A minibinder for a Clostridium zinc ribbon domain-containing protein

The starting design is a 64-residue minibinder whose two helices lie against a largely helical surface of a zinc ribbon domain-containing protein from Clostridium. All structures here are predicted, and every change in binding is computed from them rather than measured.

Target sequence: MENLRNQINGLKSNLSKIESEEYKSYFLSVVSILEMMDNKIEELTVNQEAIEENIRFMDDDLSDLQEELFEEVSIDELNELEDEYVEATCCHCGNTIFAEQSTLKNNNEIPCPYCNKNIKG

Starting design: SVMMLIRIIKDLMREMQSGKDYIEDKLSKSSSTKMREQYRIMIGFFEPILDALAERLAEAQALA

Co-folded model of the target and the binder:
Amino acid sequence: MENLRNQINGLKSNLSKIESEEYKSYFLSVVSILEMMDNKIEELTVNQEAIEENIRFMDDDLSDLQEELFEEVSIDELNELEDEYVEATCCHCGNTIFAEQSTLKNNNEIPCPYCNKNIKG
Amino acid sequence: SVMMLIRIIKDLMREMQSGKDYIEDKLSKSSSTKMREQYRIMIGFFEPILDALAERLAEAQALA
Repeated sequence: MENLRNQINGLKSNLSKIESEEYKSYFLSVVSILEMMDNKIEELTVNQEAIEENIRFMDDDLSDLQEELFEEVSIDELNELEDEYVEATCCHCGNTIFAEQSTLKNNNEIPCPYCNKNIKG
Repeated sequence: SVMMLIRIIKDLMREMQSGKDYIEDKLSKSSSTKMREQYRIMIGFFEPILDALAERLAEAQALA
């Protein structure tokens, strides 16, 4: 991440060489998009680490169930325990929310925490 | 999502290549010394942008 920010800083420092304000504004917009990409890459990296941690918890829970031998585990229960969080985009405001895949699949109406409208339209 | 990010990076890389090609065409047709120098500067700016996008694409693909 630090290498990418050094690239952005280098690009910004070179913008003064462009005399046309239209082209300078164009390249400033491109640099802004690069900065947003860097923020998104960092966000996705953190989310991937969180998913890996949840998988480790599920593996521990399965080991606990095998030791107790008191509870019969069905395929449906295992599927519910393995439900994944996914990103969904609100069709009204464009904000990204995290929701369980089963919640998105099973529900026609999911209120957006940002705009209070149904994220499914 | 990672796949949406990958698509956006690829689209921007195509746009930047198109912009560079456009400015190269303007340079080849220009007789103004001042405008030719500005076009060369812009072409030189597109190249590091394309390199930066390629690096970000590689990072996004590693997350996929």

On the binder's first helix, I9 and L12 rest on target M37, while M16 covers target Y26 and V30. On the second, M42, F45, F46 and I49 gather around target F27. Polar contacts flank this hydrophobic center, including salt bridges from K34 to target E19 and from R56 to target D38. Residues belong to the binder unless assigned to the target.

1. The first mutant is I23->W/E59->M. I23 rests on target Y23, and E59 only grazes target M1, L4 and I41. Predicted affinity is much higher, and this becomes the working design. W23 keeps the contact with target Y23, and M59 settles on target L4. Elsewhere, L5 reaches target M37 and E15 hydrogen-bonds to target Y26, while K34 and Q38 lose target E19. A broad ring probably suits the tyrosine, and methionine its nonpolar neighbors, but their contributions cannot be separated.

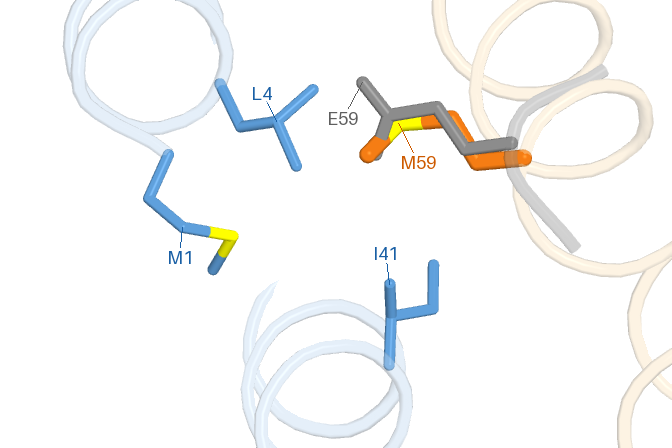
E59->M near target M1, L4 and I41, with the old side chain gray, the new one orange and target residues blue. These views use one predicted model apiece and draw its polar contacts as dashes; the description keeps to bonds found in a majority of the models.

2. L5->Y/E15->I/F46->R replaces a leucine on target M37, a glutamate hydrogen-bonded to target Y26 and a phenylalanine against target F27. The combination is predicted to weaken binding severely and is dropped. No reliable bound arrangement emerges. Isoleucine cannot supply the hydrogen bond, and arginine would bring charge into an aromatic patch, so several causes are plausible.

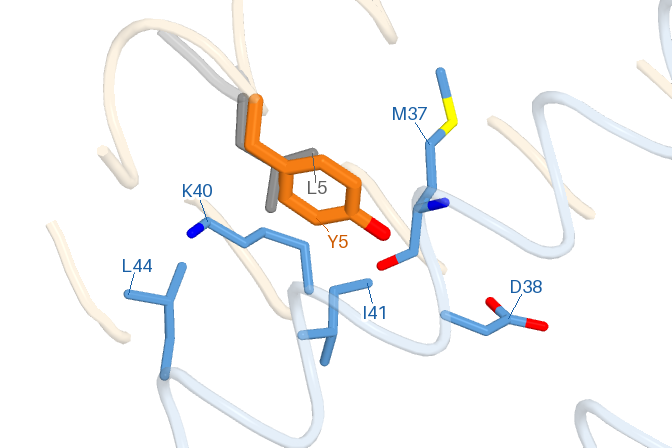
L5->Y overlaid on the earlier pose, with target M37, D38, K40, I41 and L44.

3. In R14->K/F46->A/R56->M, R14 has no steady partner and F46 touches target F27. R56 pairs with target D38, hydrogen-bonds to target Q7 and the L4 backbone, and lies along target L4 and I41. This mutant is expected to be a far weaker binder and is discarded. K14 stays free, A46 scarcely reaches target F27, and M56 nestles among target L4, L34, M37, D38 and I41 without polar bonds. Losing the ring, those bonds or both may be responsible.

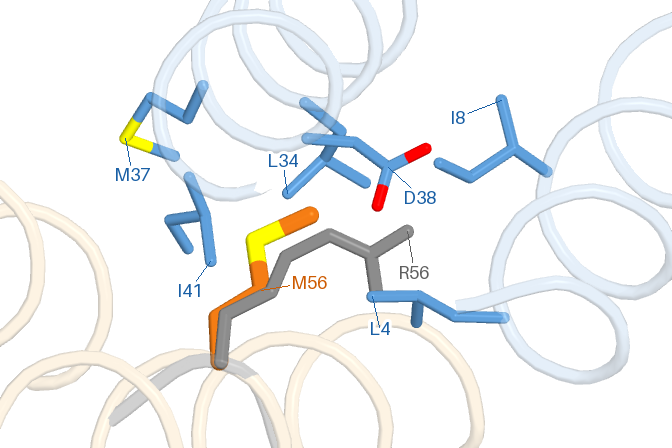
R56->M with target L4, I8, L34, M37, D38 and I41, the old binder overlaid on the new pose.

4. Next comes I8->K/F45->A/L63->E. I8 skims target M37, F45 covers target L15, I18 and F27, and L63 meets target T45. The mutations are expected to reduce affinity and are not kept. K8 remains peripheral and E63 adds a hydrogen bond to target T45, but A45 retains only target F27. Alanine probably leaves too much of this surface uncovered.

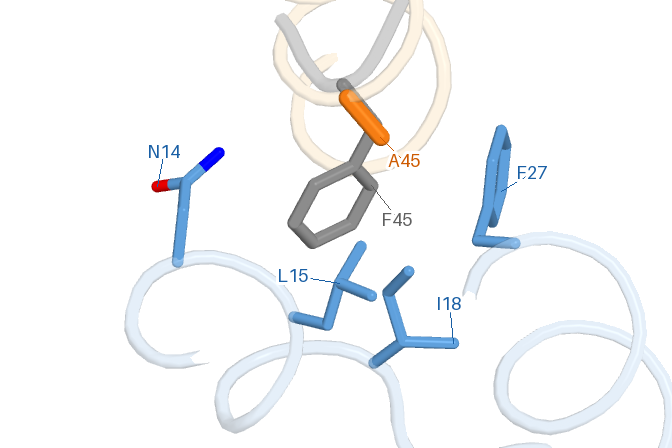
F45->A beside target N14, L15, I18 and F27.

5. V2->Y/I49->E alters a valine on target L44 and an isoleucine set among target L11, F27 and V30. Predicted affinity is far lower, so the working design stands. The mutant cannot be placed on the target with confidence. A carboxylate in the hydrophobic center is the likelier culprit, because burying an unpaired charge is costly.

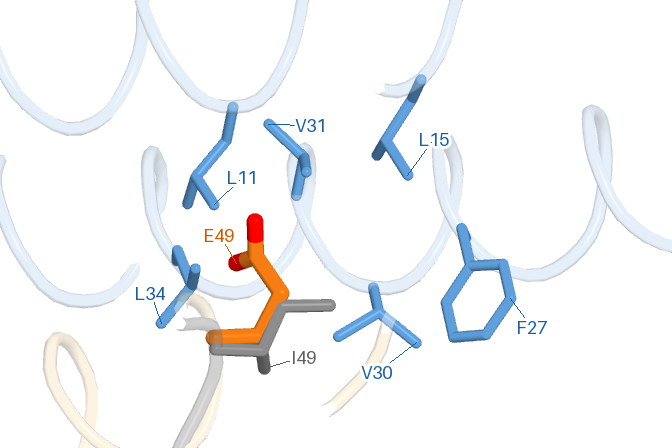
I49->E on the earlier pose, with target L11, L15, F27, V30, V31 and L34.

6. In L5->W/L12->M, the original leucines contact target M37 and I33, respectively. The pair is predicted to diminish binding sharply and is set aside. No dependable complex is available to explain why. Both replacements are hydrophobic, which suggests a problem of shape, perhaps the bulk of tryptophan.

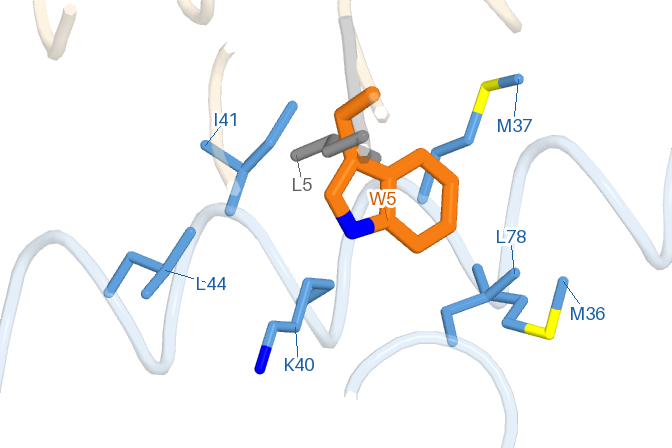
L5->W with target M36, M37, K40, I41, L44 and L78.

7. F45->M/E55->K exchanges the ring over target L15, I18 and F27, along with a glutamate that touches target L4 and hydrogen-bonds to target N3 and Q7. Predicted affinity is about the same, and the working design is retained. M45 preserves the ring's contacts and adds target N14, while K55 keeps only target L4. Neither the ring nor the hydrogen bonds appear essential, although opposing effects could cancel.

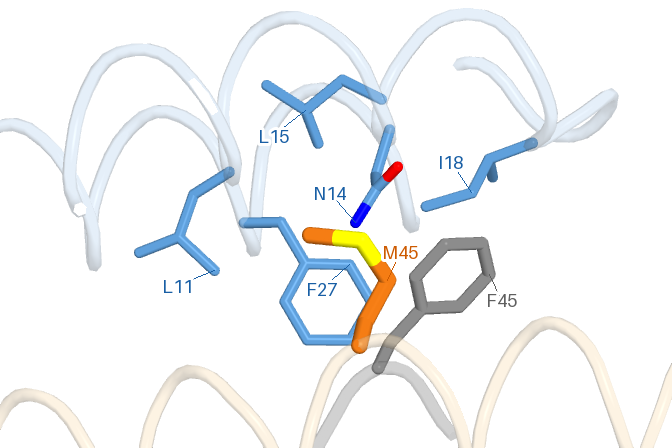
F45->M among target L11, N14, L15, I18 and F27.

8. P48->D/E55->K/R56->L changes a proline on target L11 and the neighbors that together form polar bonds with target N3, L4, Q7 and D38. Binding is predicted to change little, and the mutations are not adopted. D48 still meets target L11, K55 hydrogen-bonds to target Q7, and L56 fits against target L4, L34, M37, D38 and I41. Leucine's packing may compensate for the lost salt bridge.

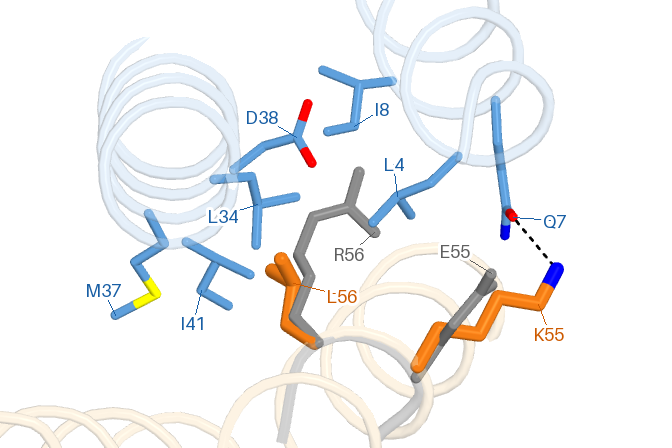
R56->L and E55->K with target L4, Q7, I8, L34, M37, D38 and I41.

9. In I49->L/A52->D, I49 sits against target L11, F27 and V30, while A52 lightly brushes target Q7, L11 and L34. The mutant is expected to be a much weaker binder and is dropped. Its placement is uncertain. Aspartate may force charge into a tight, mostly nonpolar space, or leucine's different branching may fit poorly.

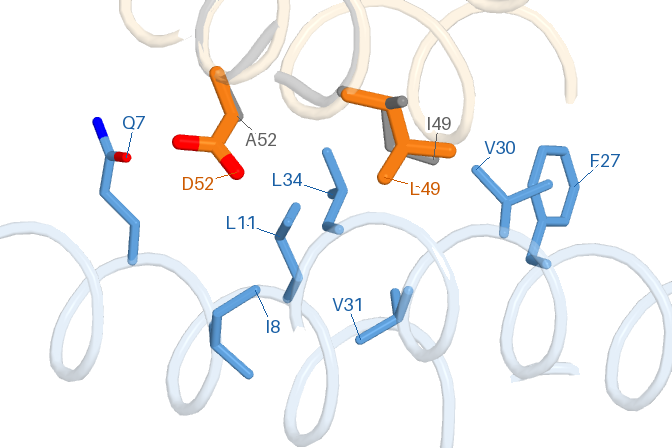
I49->L and A52->D on the earlier pose, with target Q7, I8, L11, F27, V30, V31 and L34.

10. F46->W/L63->E enlarges the ring touching target F27 and replaces the leucine on target T45. These mutations are expected to reduce affinity greatly and are discarded. No convincing complex forms in the prediction. Since E63 is accommodated in the structure of mutant 4, crowding by tryptophan is a reasonable suspicion, though glutamate may also carry a cost.

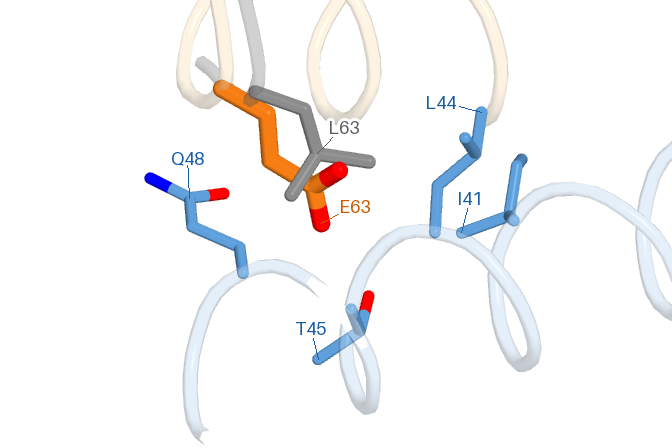
L63->E on the earlier pose, near target I41, L44, T45 and Q48.

11. I9->R/F45->L/L63->K affects the contacts of I9 with target M37, F45 with target L15, I18 and F27, and L63 with target T45. Predicted affinity is much lower, leaving the working design in place. The binding mode is unresolved. Position 45 accepts nonaromatic methionine, so suspicion falls more on the new charges, especially arginine against the target's methionine.

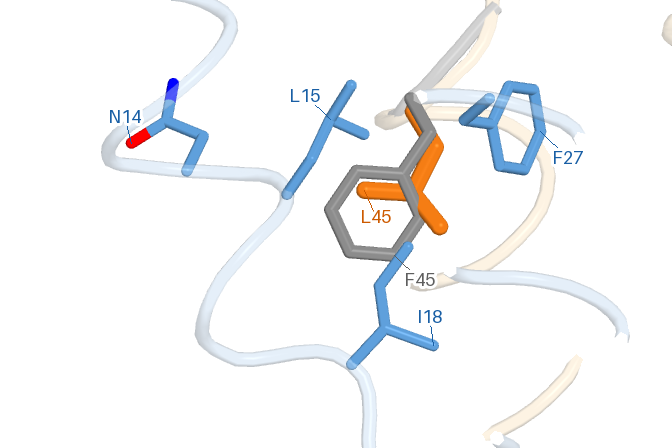
F45->L on the earlier pose, beside target N14, L15, I18 and F27.

12. M42->V/R56->M shortens a side chain spanning target Y23 and F27 and removes the arginine bonded to target L4, Q7 and D38. The pair is predicted to weaken binding greatly and is not kept. V42 reaches only target F27, and M56 packs as in mutant 3. Leucine's tolerance at 56 points toward the shortening at 42, but methionine at 56 appears in both unfavorable mutants and may share the blame.

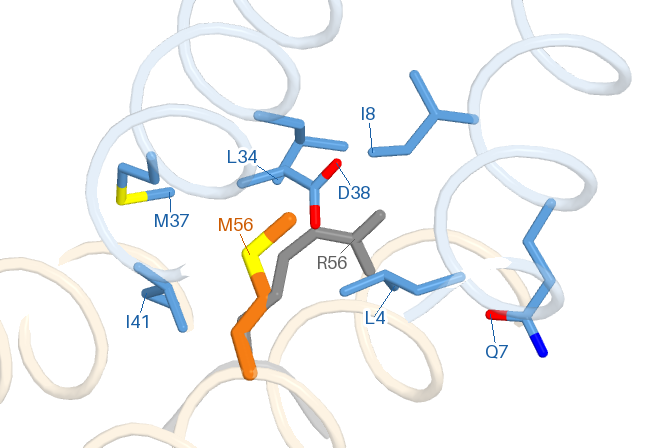
R56->M among target L4, Q7, I8, L34, M37, D38 and I41.

13. In I8->Q/F45->Q/P48->D, I8 grazes target M37, F45 lies over target L15, I18 and F27, and P48 touches target L11. The combination is predicted to boost binding and becomes the working design. Q45 hydrogen-bonds to the backbone of target L11 while staying against target F27, and Q8 and D48 make only glancing contact. Nearby, I41 gains target K17 and M42 gains target I18. Glutamine's mix of reach and polarity may suit this edge of the patch, although no mutation is tested alone.

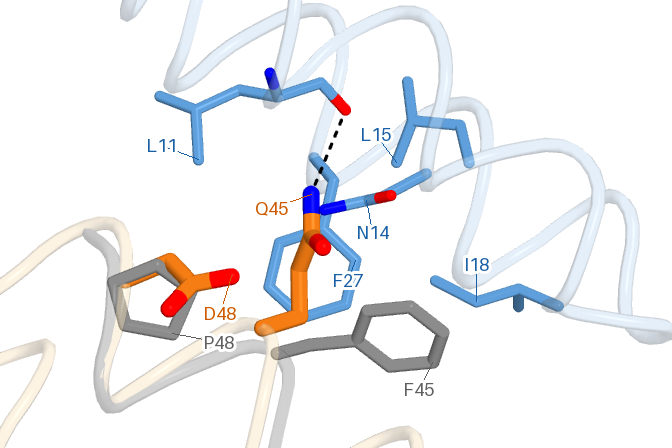
F45->Q and P48->D with target L11, N14, L15, I18 and F27.

14. V2->F/E15->I/R56->Y replaces the valine on target L44, the glutamate bonded to target Y26 and the arginine bonded to target L4, Q7 and D38. A far weaker binder is expected, and the mutant is set aside. F2 keeps target L44, I15 hardly reaches target Y26, and Y56 lies against target L4, L34, D38 and I41. Losing polar bonds on both helices probably outweighs any added packing.

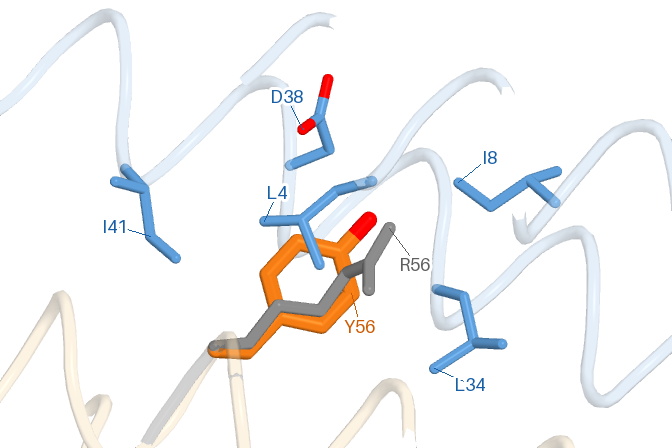
R56->Y with target L4, I8, L34, D38 and I41, the old binder overlaid on the new pose.

15. In I9->Y/M16->W/E55->L, I9 contacts target M37, M16 covers target Y26 and V30, and E55 hydrogen-bonds to target N3 and Q7. The set is predicted to diminish binding severely and is dropped. Without a trustworthy structure the cause is open, but large rings on the first helix may hold it away from the target.

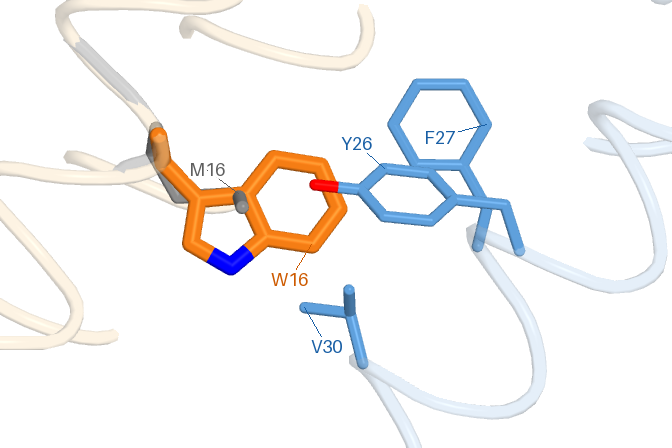
M16->W on the earlier pose, near target Y26, F27 and V30.

16. F46->Y/R56->I adds a hydroxyl to the ring now touching target Y26 and F27 and replaces the arginine paired with target D38. Predicted affinity is far lower, and neither mutation is carried forward. The new contacts cannot be assigned reliably. The hydroxyl might be awkward to bury, or beta-branched isoleucine might fail to pack as leucine does.

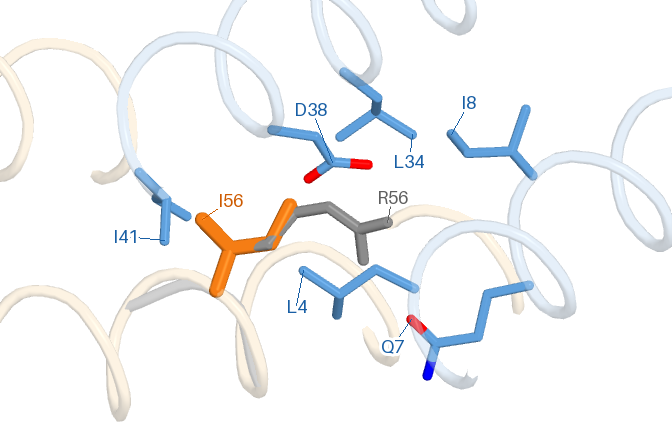
R56->I on the earlier pose, with target L4, Q7, I8, L34, D38 and I41.

17. Q45->M/F46->Y again modifies the ring on target Y26 and F27, this time also replacing the glutamine bonded to the target L11 backbone. Predicted affinity is essentially unchanged, so the working design stays. M45 trades the hydrogen bond for packing against target L11 and L15 while keeping target F27, and Y46 preserves the aromatic contacts. Tyrosine thus seems acceptable, which implicates R56->I in mutant 16.

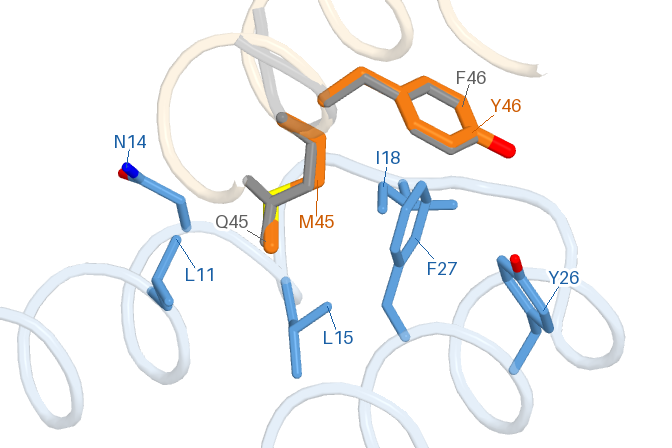
Q45->M and F46->Y with target L11, N14, L15, I18, Y26 and F27.

18. M16->I/W23->F changes the methionine over target Y26 and V30 and the tryptophan on target Y23. The mutations are expected to reduce affinity steeply and are discarded. No well-defined complex is predicted. Isoleucine may lack methionine's reach and flexibility, and the smaller ring may cover less of the target.

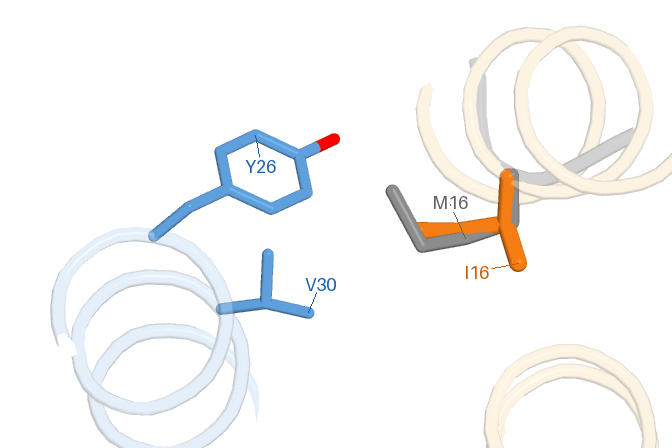
M16->I on the earlier pose, beside target Y26 and V30.

19. In L12->H/I49->S/L53->H, L12 touches target I33 and M37, I49 meets target L11, F27 and V30, and L53 rests on target L34. Together they are predicted to weaken binding drastically and are not adopted. The binder finds no dependable position, probably because polar side chains match this hydrophobic stripe poorly.

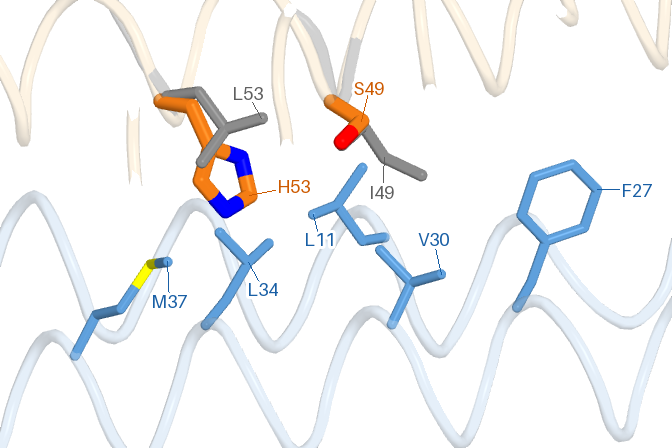
I49->S and L53->H on the earlier pose, with target L11, F27, V30, L34 and M37.

The best design overall is mutant 13, which carries I8->Q/I23->W/F45->Q/P48->D/E59->M relative to the start. Its interface is modelled with confidence, and its predicted affinity is much higher than that of the starting design.

Final design: SVMMLIRQIKDLMREMQSGKDYWEDKLSKSSSTKMREQYRIMIGQFEDILDALAERLAMAQALA

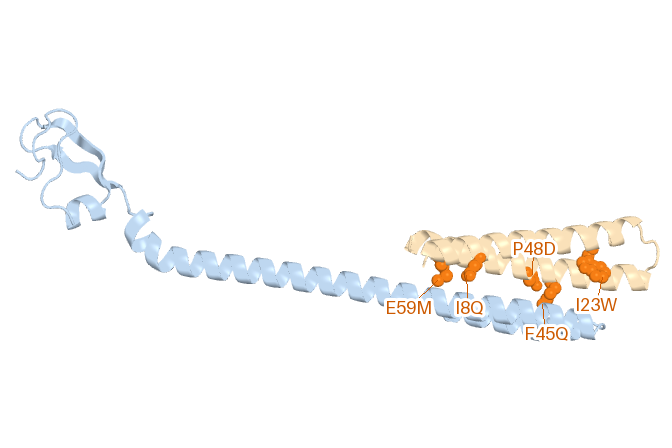
The final complex, with the target pale blue, the binder pale orange and side chains that differ from the start as orange spheres.

The predictions favor a closely fitted hydrophobic face along target Y23, Y26, F27, V30, L34 and M37, though the role of each position is inferred from combined mutations. That face uses aliphatic side chains at binder positions 5, 9, 12, 49 and 53, flexible methionines at 16 and 42, and phenylalanine or tyrosine at 46. Tryptophan at 23 and methionine at 59 are favored together, against target Y23 and L4.

The edges allow more choice. Position 45 suits glutamine or methionine, either long enough to reach target L11 and F27. E15 and E55 supply hydrogen bonds, and R56 combines packing with a salt bridge to target D38, although lysine at 55 and leucine at 56 are tolerated in combination. The predictions disfavor mutants that put charged or strongly polar groups in the hydrophobic center, add bulky rings at 5, 9 or 16, cut back 42, 45 or 46 to small side chains, or place isoleucine at 56.